Student: The target is a stress-response A/B barrel domain-containing protein from Dikarya, with this sequence: MSILHIVMFQFKPSISTTQIHNICTNMLSLSQKCLHPESQQPYVKSYGGGKDTSPEGLQGGLTHAFISEFQSEEDRTYYLQRDPAHLAFVASLDGVVEQVRVMDFESGKF

The starting nanobody is: QVQLVESGGGLVQVGGSLRLSCVVSGSLLPAISYGWYRQAPGKRREMVADIKYDGSTDYAGSVKGRFTISRDNAKKTSYLQMNNVKPEDTGVYYCRLRLFKDYWGQGTQVTVSS

Modelled complex:
């Protein structure tokens, strides 16, 4: 059962445009760097990400969004708790992000 | 809502040992770091030990060689093993979790009796 994983960031005002670009590139790279512990193959699908362009004004300060997918809860748990590429990425956000919002869902489950 | 609960405090004799635990609820995402801090009456809260996501550690000089910090991401727990305790180790011990911001527990009292 696949799980859609939405991550949104607001970066601190002191963080440069170049740093933001690098962080976003690193976030996207996780789909290639995160390897399943048994198969040693990529297991996190990326649907991309980018800077917000919505004119609705309902972003609540968040500026960038990324969409990923897990094939199972087990894969998500490994990604969150043990995957060394993901853990290093999370640590690189220390002191950089003002807010992080995350939502996970299975399509059609309300 | 991320919440931290410390446990394992109490009365311990000089030279004895005690193990503190800090259990995290409300997040599956592992902390970027855990820290243990302590505060004696009339003093500032001071860092005792820190452990990062990669297992690297840092200790206050006053506890180095006596205390050991560890973490278990699967259990969402940090431990502080306190060995060969001294009277100056008396205080309230606080767990700090770093995950984009700091989260603090309510503290657990450690009292070292001679």
């Amino acid at each position: 059962m696949s799980i859609l994983h939405i991550v949104m960031f607001q970066f601190k005002p002191s963080i440069s445009t170049t740093q933001i670009h690098n962080i976003c590139t690193n976030m996207l790279s996780l789909s290639q760097k995160c390897l399943h512990p048994e198969s040693q193959q990529p297991y996190v699908k990326s649907y991309g990400g980018g800077k917000d362009t919505s004119p609705e004004g309902l972003q609540g300060g968040l500026t960038h969004a990324f969409i990923s997918e897990f094939q199972s809860e087990e894969d998500r748990t490994y990604y969150l708790q043990r995957d060394p590429a993901h853990l290093a990425f999370v640590a690189s956000l220390d002191g950089v992000v003002e807010q992080v919002r995350v939502m996970d869902f299975e399509s059609g489950k309300f | 809502q991320v919440q931290l609960v410390e446990s394992g405090g109490g009365l311990v004799q000089v030279g004895g040992s005690l193990r503190l635990s800090c259990v995290v609820s409300g997040s599956l995402l592992p902390a970027i770091s855990y820290g243990w801090y302590r505060q004696a009456p009339g003093k500032r809260r001071e860092m005792v030990a820190d452990i990062k996501y990669d297992g690297s550690t840092d200790y206050a000089g006053s506890v180095k060689g006596r205390f050991t910090i560890s973490r278990d991401n699967a259990k969402k727990t940090s431990y502080l093993q306190m060995n060969n305790v001294k009277p100056e180790d008396t205080g309230v011990y606080y767990c700090r979790l770093r995950l984009f911001k700091d989260y603090w527990g309510q503290g657990t009292q450690v009292t070292v009796s001679s």

Tutor: Every structure and outcome here is a computed prediction, not a measurement.

Student: The first round is I32R+R98Y+F100H, numbering straight along the nanobody chain. What happens?

Tutor: Binder I32 rests on target V90, A91 and D94, R98 forms a salt bridge with that aspartate, and F100 sits against target V90, L93, V97 and V100. Predicted affinity falls sharply, and the starting design stays. The variant has no reliable placement. Losing the charge pair while putting polar groups on a hydrophobic patch is a plausible cause.

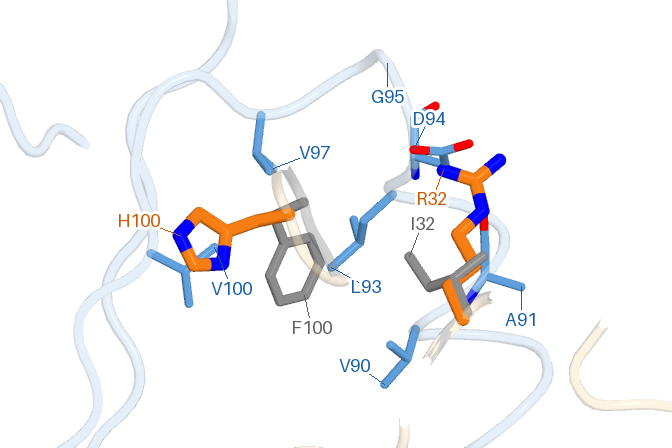
I32R and F100H are overlaid on the earlier pose near target V90, L93 and D94, with old side chains gray, new ones orange and target residues blue. In every panel, a dashed line is a polar contact in that particular model; a bond that most other predictions lack is treated as absent in the text.

Student: What about L29F+P30K+Y53R?

Tutor: In CDR1, L29 touches target L80 and V90, and P30 touches target Q81 and L87. In CDR2, Y53 covers target L87, A88 and A91. The modelled interaction gets much weaker, with no clear binding arrangement. Long, charged side chains probably suit this largely nonpolar helical surface poorly, though the mutations cannot be judged separately.

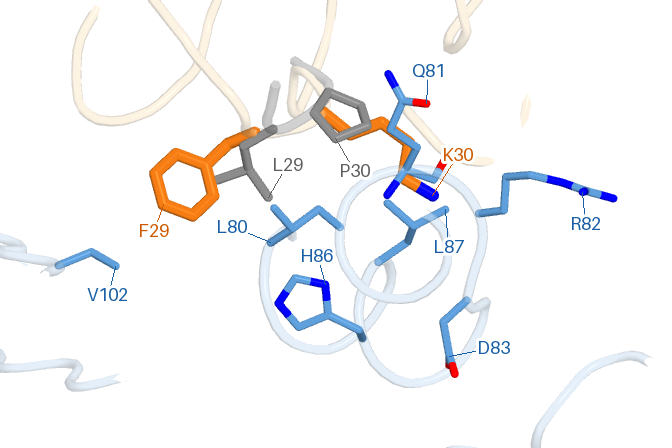
L29F and P30K are superimposed on the earlier pose beside target L80, Q81 and L87.

Student: How does L28D+L29M+S33T fare?

Tutor: Binder L28 lies against target L80 and Q81, L29 meets target L80 and V90, and S33 has no consistent contact. Predicted affinity increases, making this the running best.

The new D28 only grazes target T77, L80 and Q81, while M29 and T33 have no steady partners. Binder K76 now meets target Q81, but P30 leaves target Q81 and L87, and I32 leaves target D94. These contacts do not readily explain the gain.

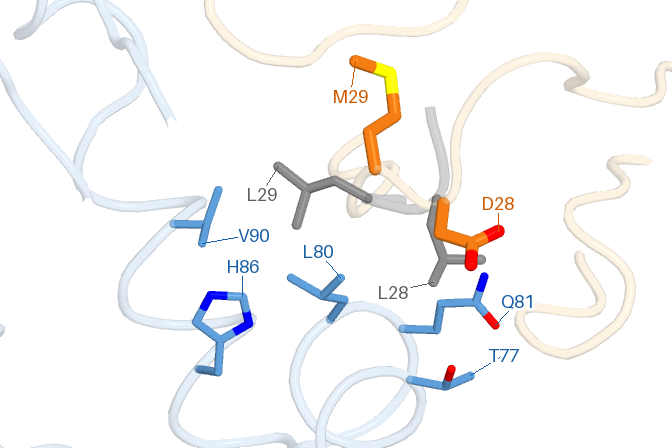
L28D and L29M appear with target T77, L80, Q81 and V90.

Student: Building on that, what does D28E+R98K+F100Y do?

Tutor: Binder D28 has those glancing contacts, while in CDR3, R98 pairs with target D94 and F100 covers the target's patch around L93. This combination is expected to hurt, so it is dropped.

The binder shifts. E28 makes a backbone hydrogen bond to target Q81, K98 touches target D94 without a salt bridge, and Y100 trades target V97 for F9. Binder Y53 also loses target A88. The missing salt bridge may matter: lysine keeps the charge but lacks arginine's reach and broad hydrogen-bonding tip.

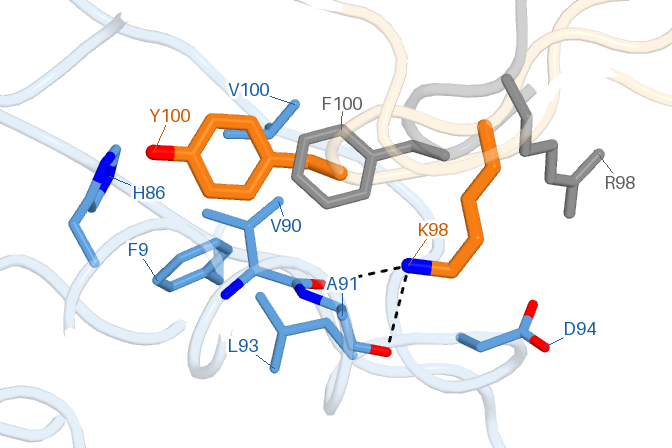
F100Y and R98K are shown among target F9, V90, L93 and D94.

Student: And D28E+P30L+I32L?

Tutor: In the running best, D28 skims the target near Q81, P30 touches target V90, and I32 contacts target L87, V90 and A91. Predicted affinity decreases.

Binder E28 now hydrogen-bonds to target Q81, L30 reaches target L87, and L32 meets target V90, A91 and D94. Those look reasonable, but binder Y53 and K76 lose target A88 and Q81, respectively. Reshaping the loop may cost more elsewhere than it gains locally.

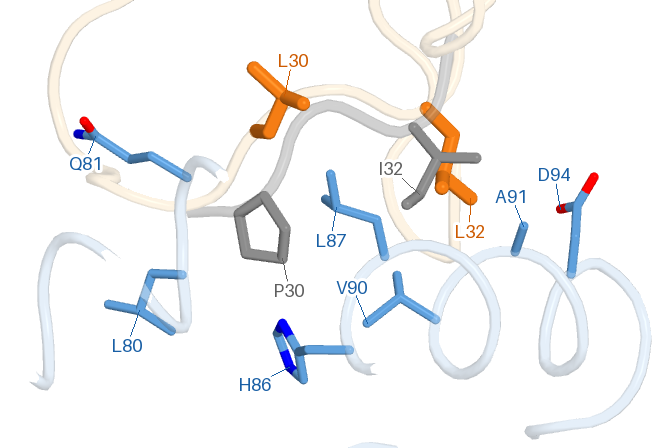
I32L and P30L are drawn with target L87, V90, A91 and D94.

Student: What happens with P30A alone?

Tutor: The binder's proline rests on target V90. With alanine, the modelled interaction gets stronger, and this becomes the running best.

A30 lies against target Q81 and forms a backbone-to-backbone hydrogen bond with target L80. Binder M29 gains target V90 and I32 regains target D94, although binder K76 leaves target Q81. Proline restricts the backbone and has no amide hydrogen to donate, so alanine probably lets the loop settle and bond to the helix. Here the credit belongs to a single mutation.

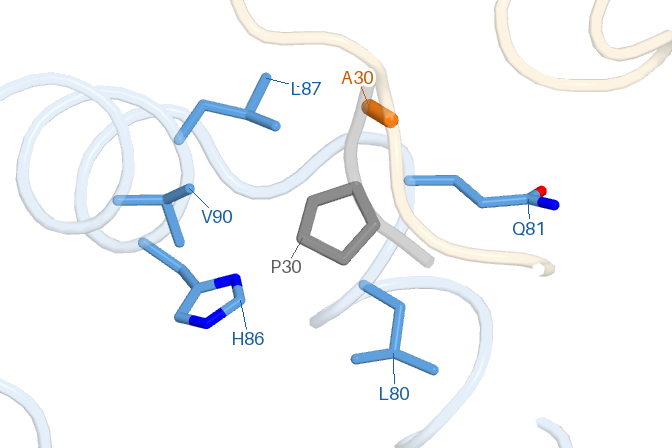
P30A is seen beside target L80, Q81 and V90.

Student: With A30 carried forward, how does D28Y+Y53T+F100M do?

Tutor: Binder D28 now has a backbone hydrogen bond to target Q81, Y53 covers target L87, A88 and A91, and F100 contacts target V90, L93 and V97. Predicted affinity falls steeply, leaving no dependable pose. Threonine and methionine may be unable to replace the broad packing surfaces of the aromatic rings.

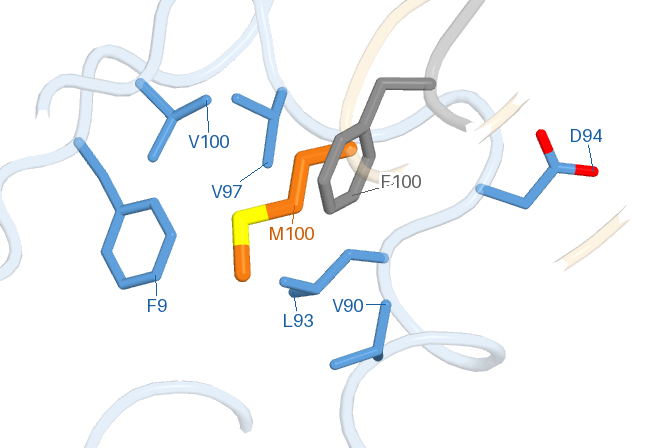
F100M is shown with target V90, L93, V97 and V100.

Student: What does M29I change?

Tutor: Binder M29 leans on target V90. The swap is expected to hurt considerably. I29 still touches that valine and adds target H86, and binder A31 gains target L87 and V90. However, binder I32 loses target V90 and A91, and D28 loses its backbone bond to target Q81. Isoleucine branches close to the backbone, so it may displace its neighbours where flexible methionine fits.

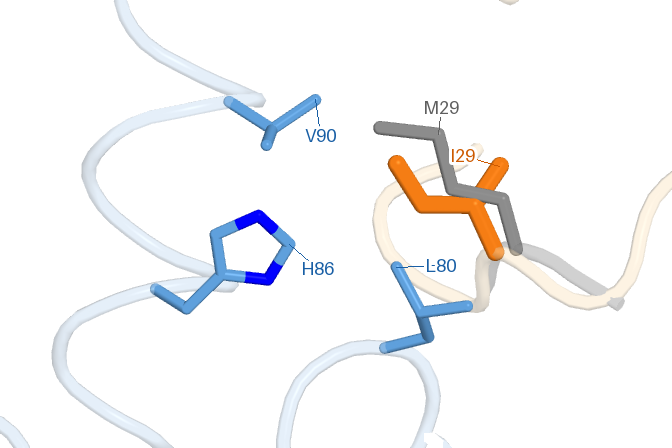
M29I appears beside target L80, H86 and V90.

Student: How about Y53E?

Tutor: The binder's tyrosine lies across target L87, A88 and A91. Replacing it brings a large decrease in predicted affinity, and no convincing pose emerges. Those target side chains offer a nonpolar surface to a ring but nothing to balance glutamate's charge, which probably explains the loss.

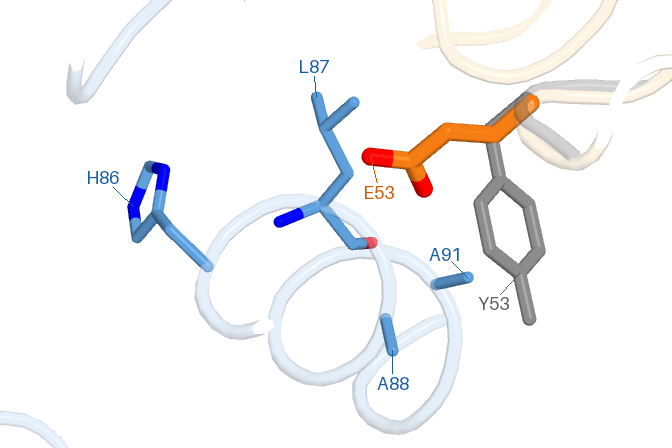
Y53E is overlaid on the earlier pose near target L87, A88 and A91.

Student: And reversing a charge with D28R?

Tutor: Binder D28 makes its backbone hydrogen bond to target Q81. The modelled interaction gets far weaker. Yet R28 keeps that bond and adds a hydrogen bond to target T77, so the contacts do not explain the result. Repulsion from the target's nearby R76 is one possibility.

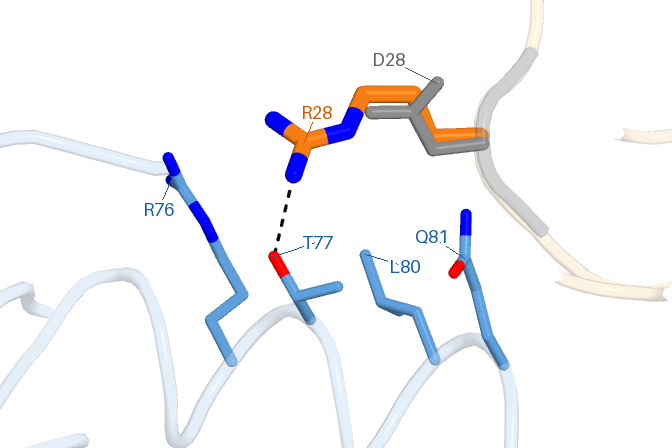
D28R is drawn with target R76, T77, L80 and Q81.

Student: What comes of R98N?

Tutor: Binder R98 both presses against target D94 and forms a salt bridge with it. Predicted affinity falls a long way, and the variant cannot be placed with confidence. Asparagine is shorter and neutral, so this single mutation suggests that the charge pair helps anchor CDR3.

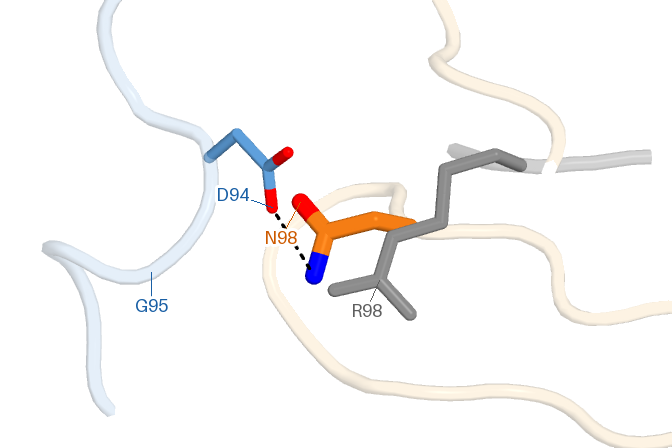
R98N is shown near target D94 and G95.

Student: What about A30M+R98L+F100D?

Tutor: Binder A30 bonds to the backbone of target L80 and touches Q81 beside it, R98 pairs with target D94, and F100 covers target V90, L93 and V97. Together the mutations are expected to hurt badly, and the new contacts are uncertain. The chemistry looks mismatched: leucine would face a charge, while aspartate would face hydrophobic side chains.

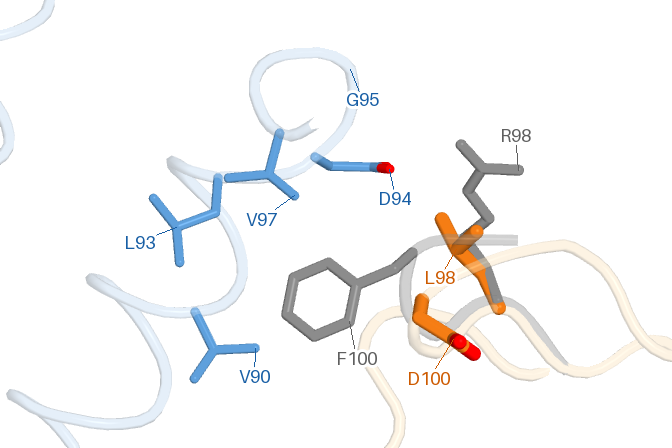
F100D and R98L are superimposed on the earlier pose by target V90, L93, D94 and V97.

Student: How does the round with D28T+A30L+Y53V turn out?

Tutor: Binder D28 and A30 hold target Q81 and L80 through backbone hydrogen bonds, and Y53 rests on the target helix around A88. Predicted affinity decreases greatly, with no trustworthy pose to inspect. Leucine may crowd the close backbone approach, and valine may be too short to stand in for tyrosine.

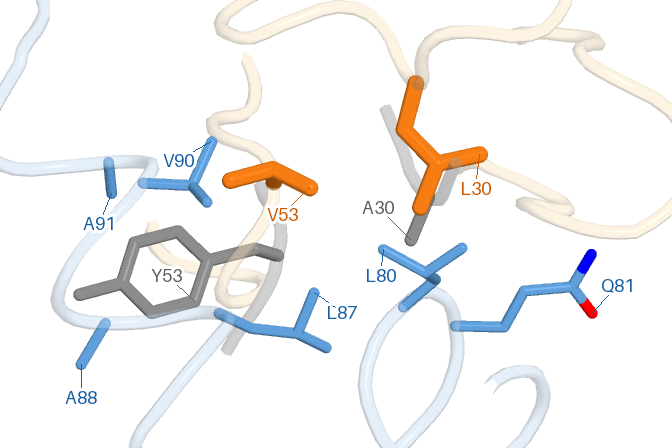
Y53V and A30L appear with target L80, Q81, L87 and A88.

Student: And M29E+Y53N+L99K?

Tutor: Binder M29 sits on target V90, which binder L99 only brushes, and Y53 spans target L87, A88 and A91. The modelled interaction becomes much weaker, and its geometry is unresolved. Each mutation brings a polar or charged group toward a nonpolar surface, where shedding water would probably be costly.

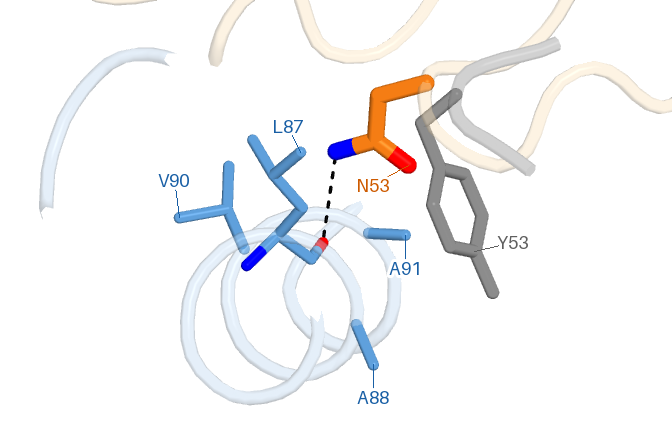
Y53N is seen with target L87, A88, V90 and A91.

Student: What does I32D+Y53W+R98K do?

Tutor: Binder I32 touches target V90, A91 and D94, Y53 lies on the target helix around A88, and R98 pairs with target D94. There is a steep fall in predicted affinity, without a reliable pose. Aspartate at binder position 32 could repel target D94, and lysine lacked the salt bridge in its earlier appearance. Tryptophan's own effect cannot be separated out.

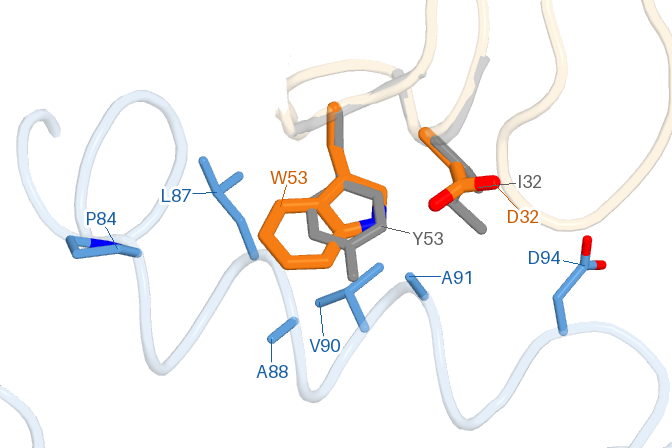
Y53W and I32D are laid over the earlier pose near target L87, V90, A91 and D94.

Student: How about I32K+Y53R+F100W?

Tutor: Binder I32 and Y53 share target A91 and cover the helix around it, while F100 meets target V90, L93 and V97. This set is expected to hurt severely, and no clear arrangement emerges. Lysine might in principle pair with target D94, but the new charges probably spoil nonpolar packing, and tryptophan may be too bulky.

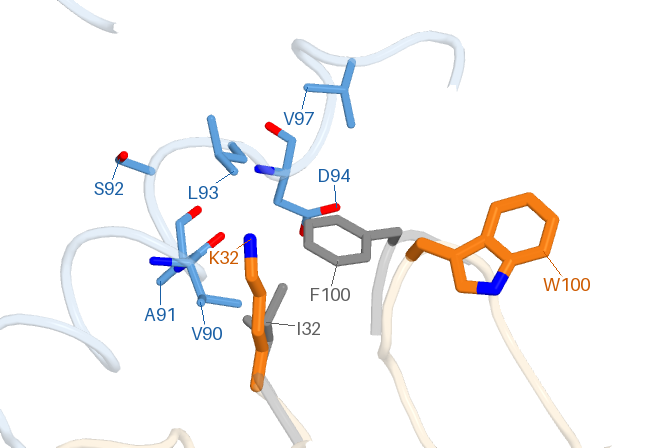
F100W and I32K are overlaid on the earlier pose beside target V90, A91, L93 and D94.

Student: Which design is best overall?

Tutor: It carries L28D+L29M+P30A+S33T. Its predicted affinity is far above the starting design's, though confidence in the modelled interface is only moderate. Its sequence is: QVQLVESGGGLVQVGGSLRLSCVVSGSDMAAITYGWYRQAPGKRREMVADIKYDGSTDYAGSVKGRFTISRDNAKKTSYLQMNNVKPEDTGVYYCRLRLFKDYWGQGTQVTVSS

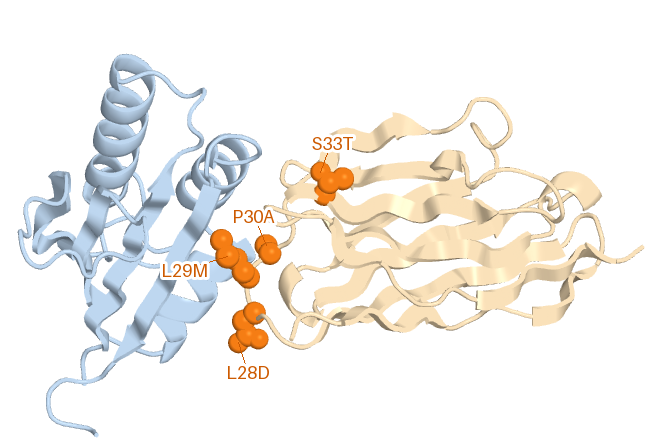
The whole final complex shows the target in pale blue and the binder in pale orange, with side chains that differ from the start as orange spheres.

Student: So what does this target want from a binder?

Tutor: The predictions favor hydrophobic cover over the target's surface from L87 to V97. The binder supplies it with flexible M29, aliphatic I32 and aromatic Y53 and F100, while R98 makes a salt bridge to target D94. Single mutations support M29, Y53 and R98, whereas the case for I32 and F100 rests on contacts and combined changes.

Near target L80 and Q81, they favor backbone hydrogen bonding, involving binder D28, a small A30 and framework N73. Alanine is preferred to proline at binder position 30, and aspartate to arginine at 28. The changes to avoid, by these predictions, are charges on the nonpolar surface, isoleucine at 29, and loss of the ring at 53 or the arginine at 98.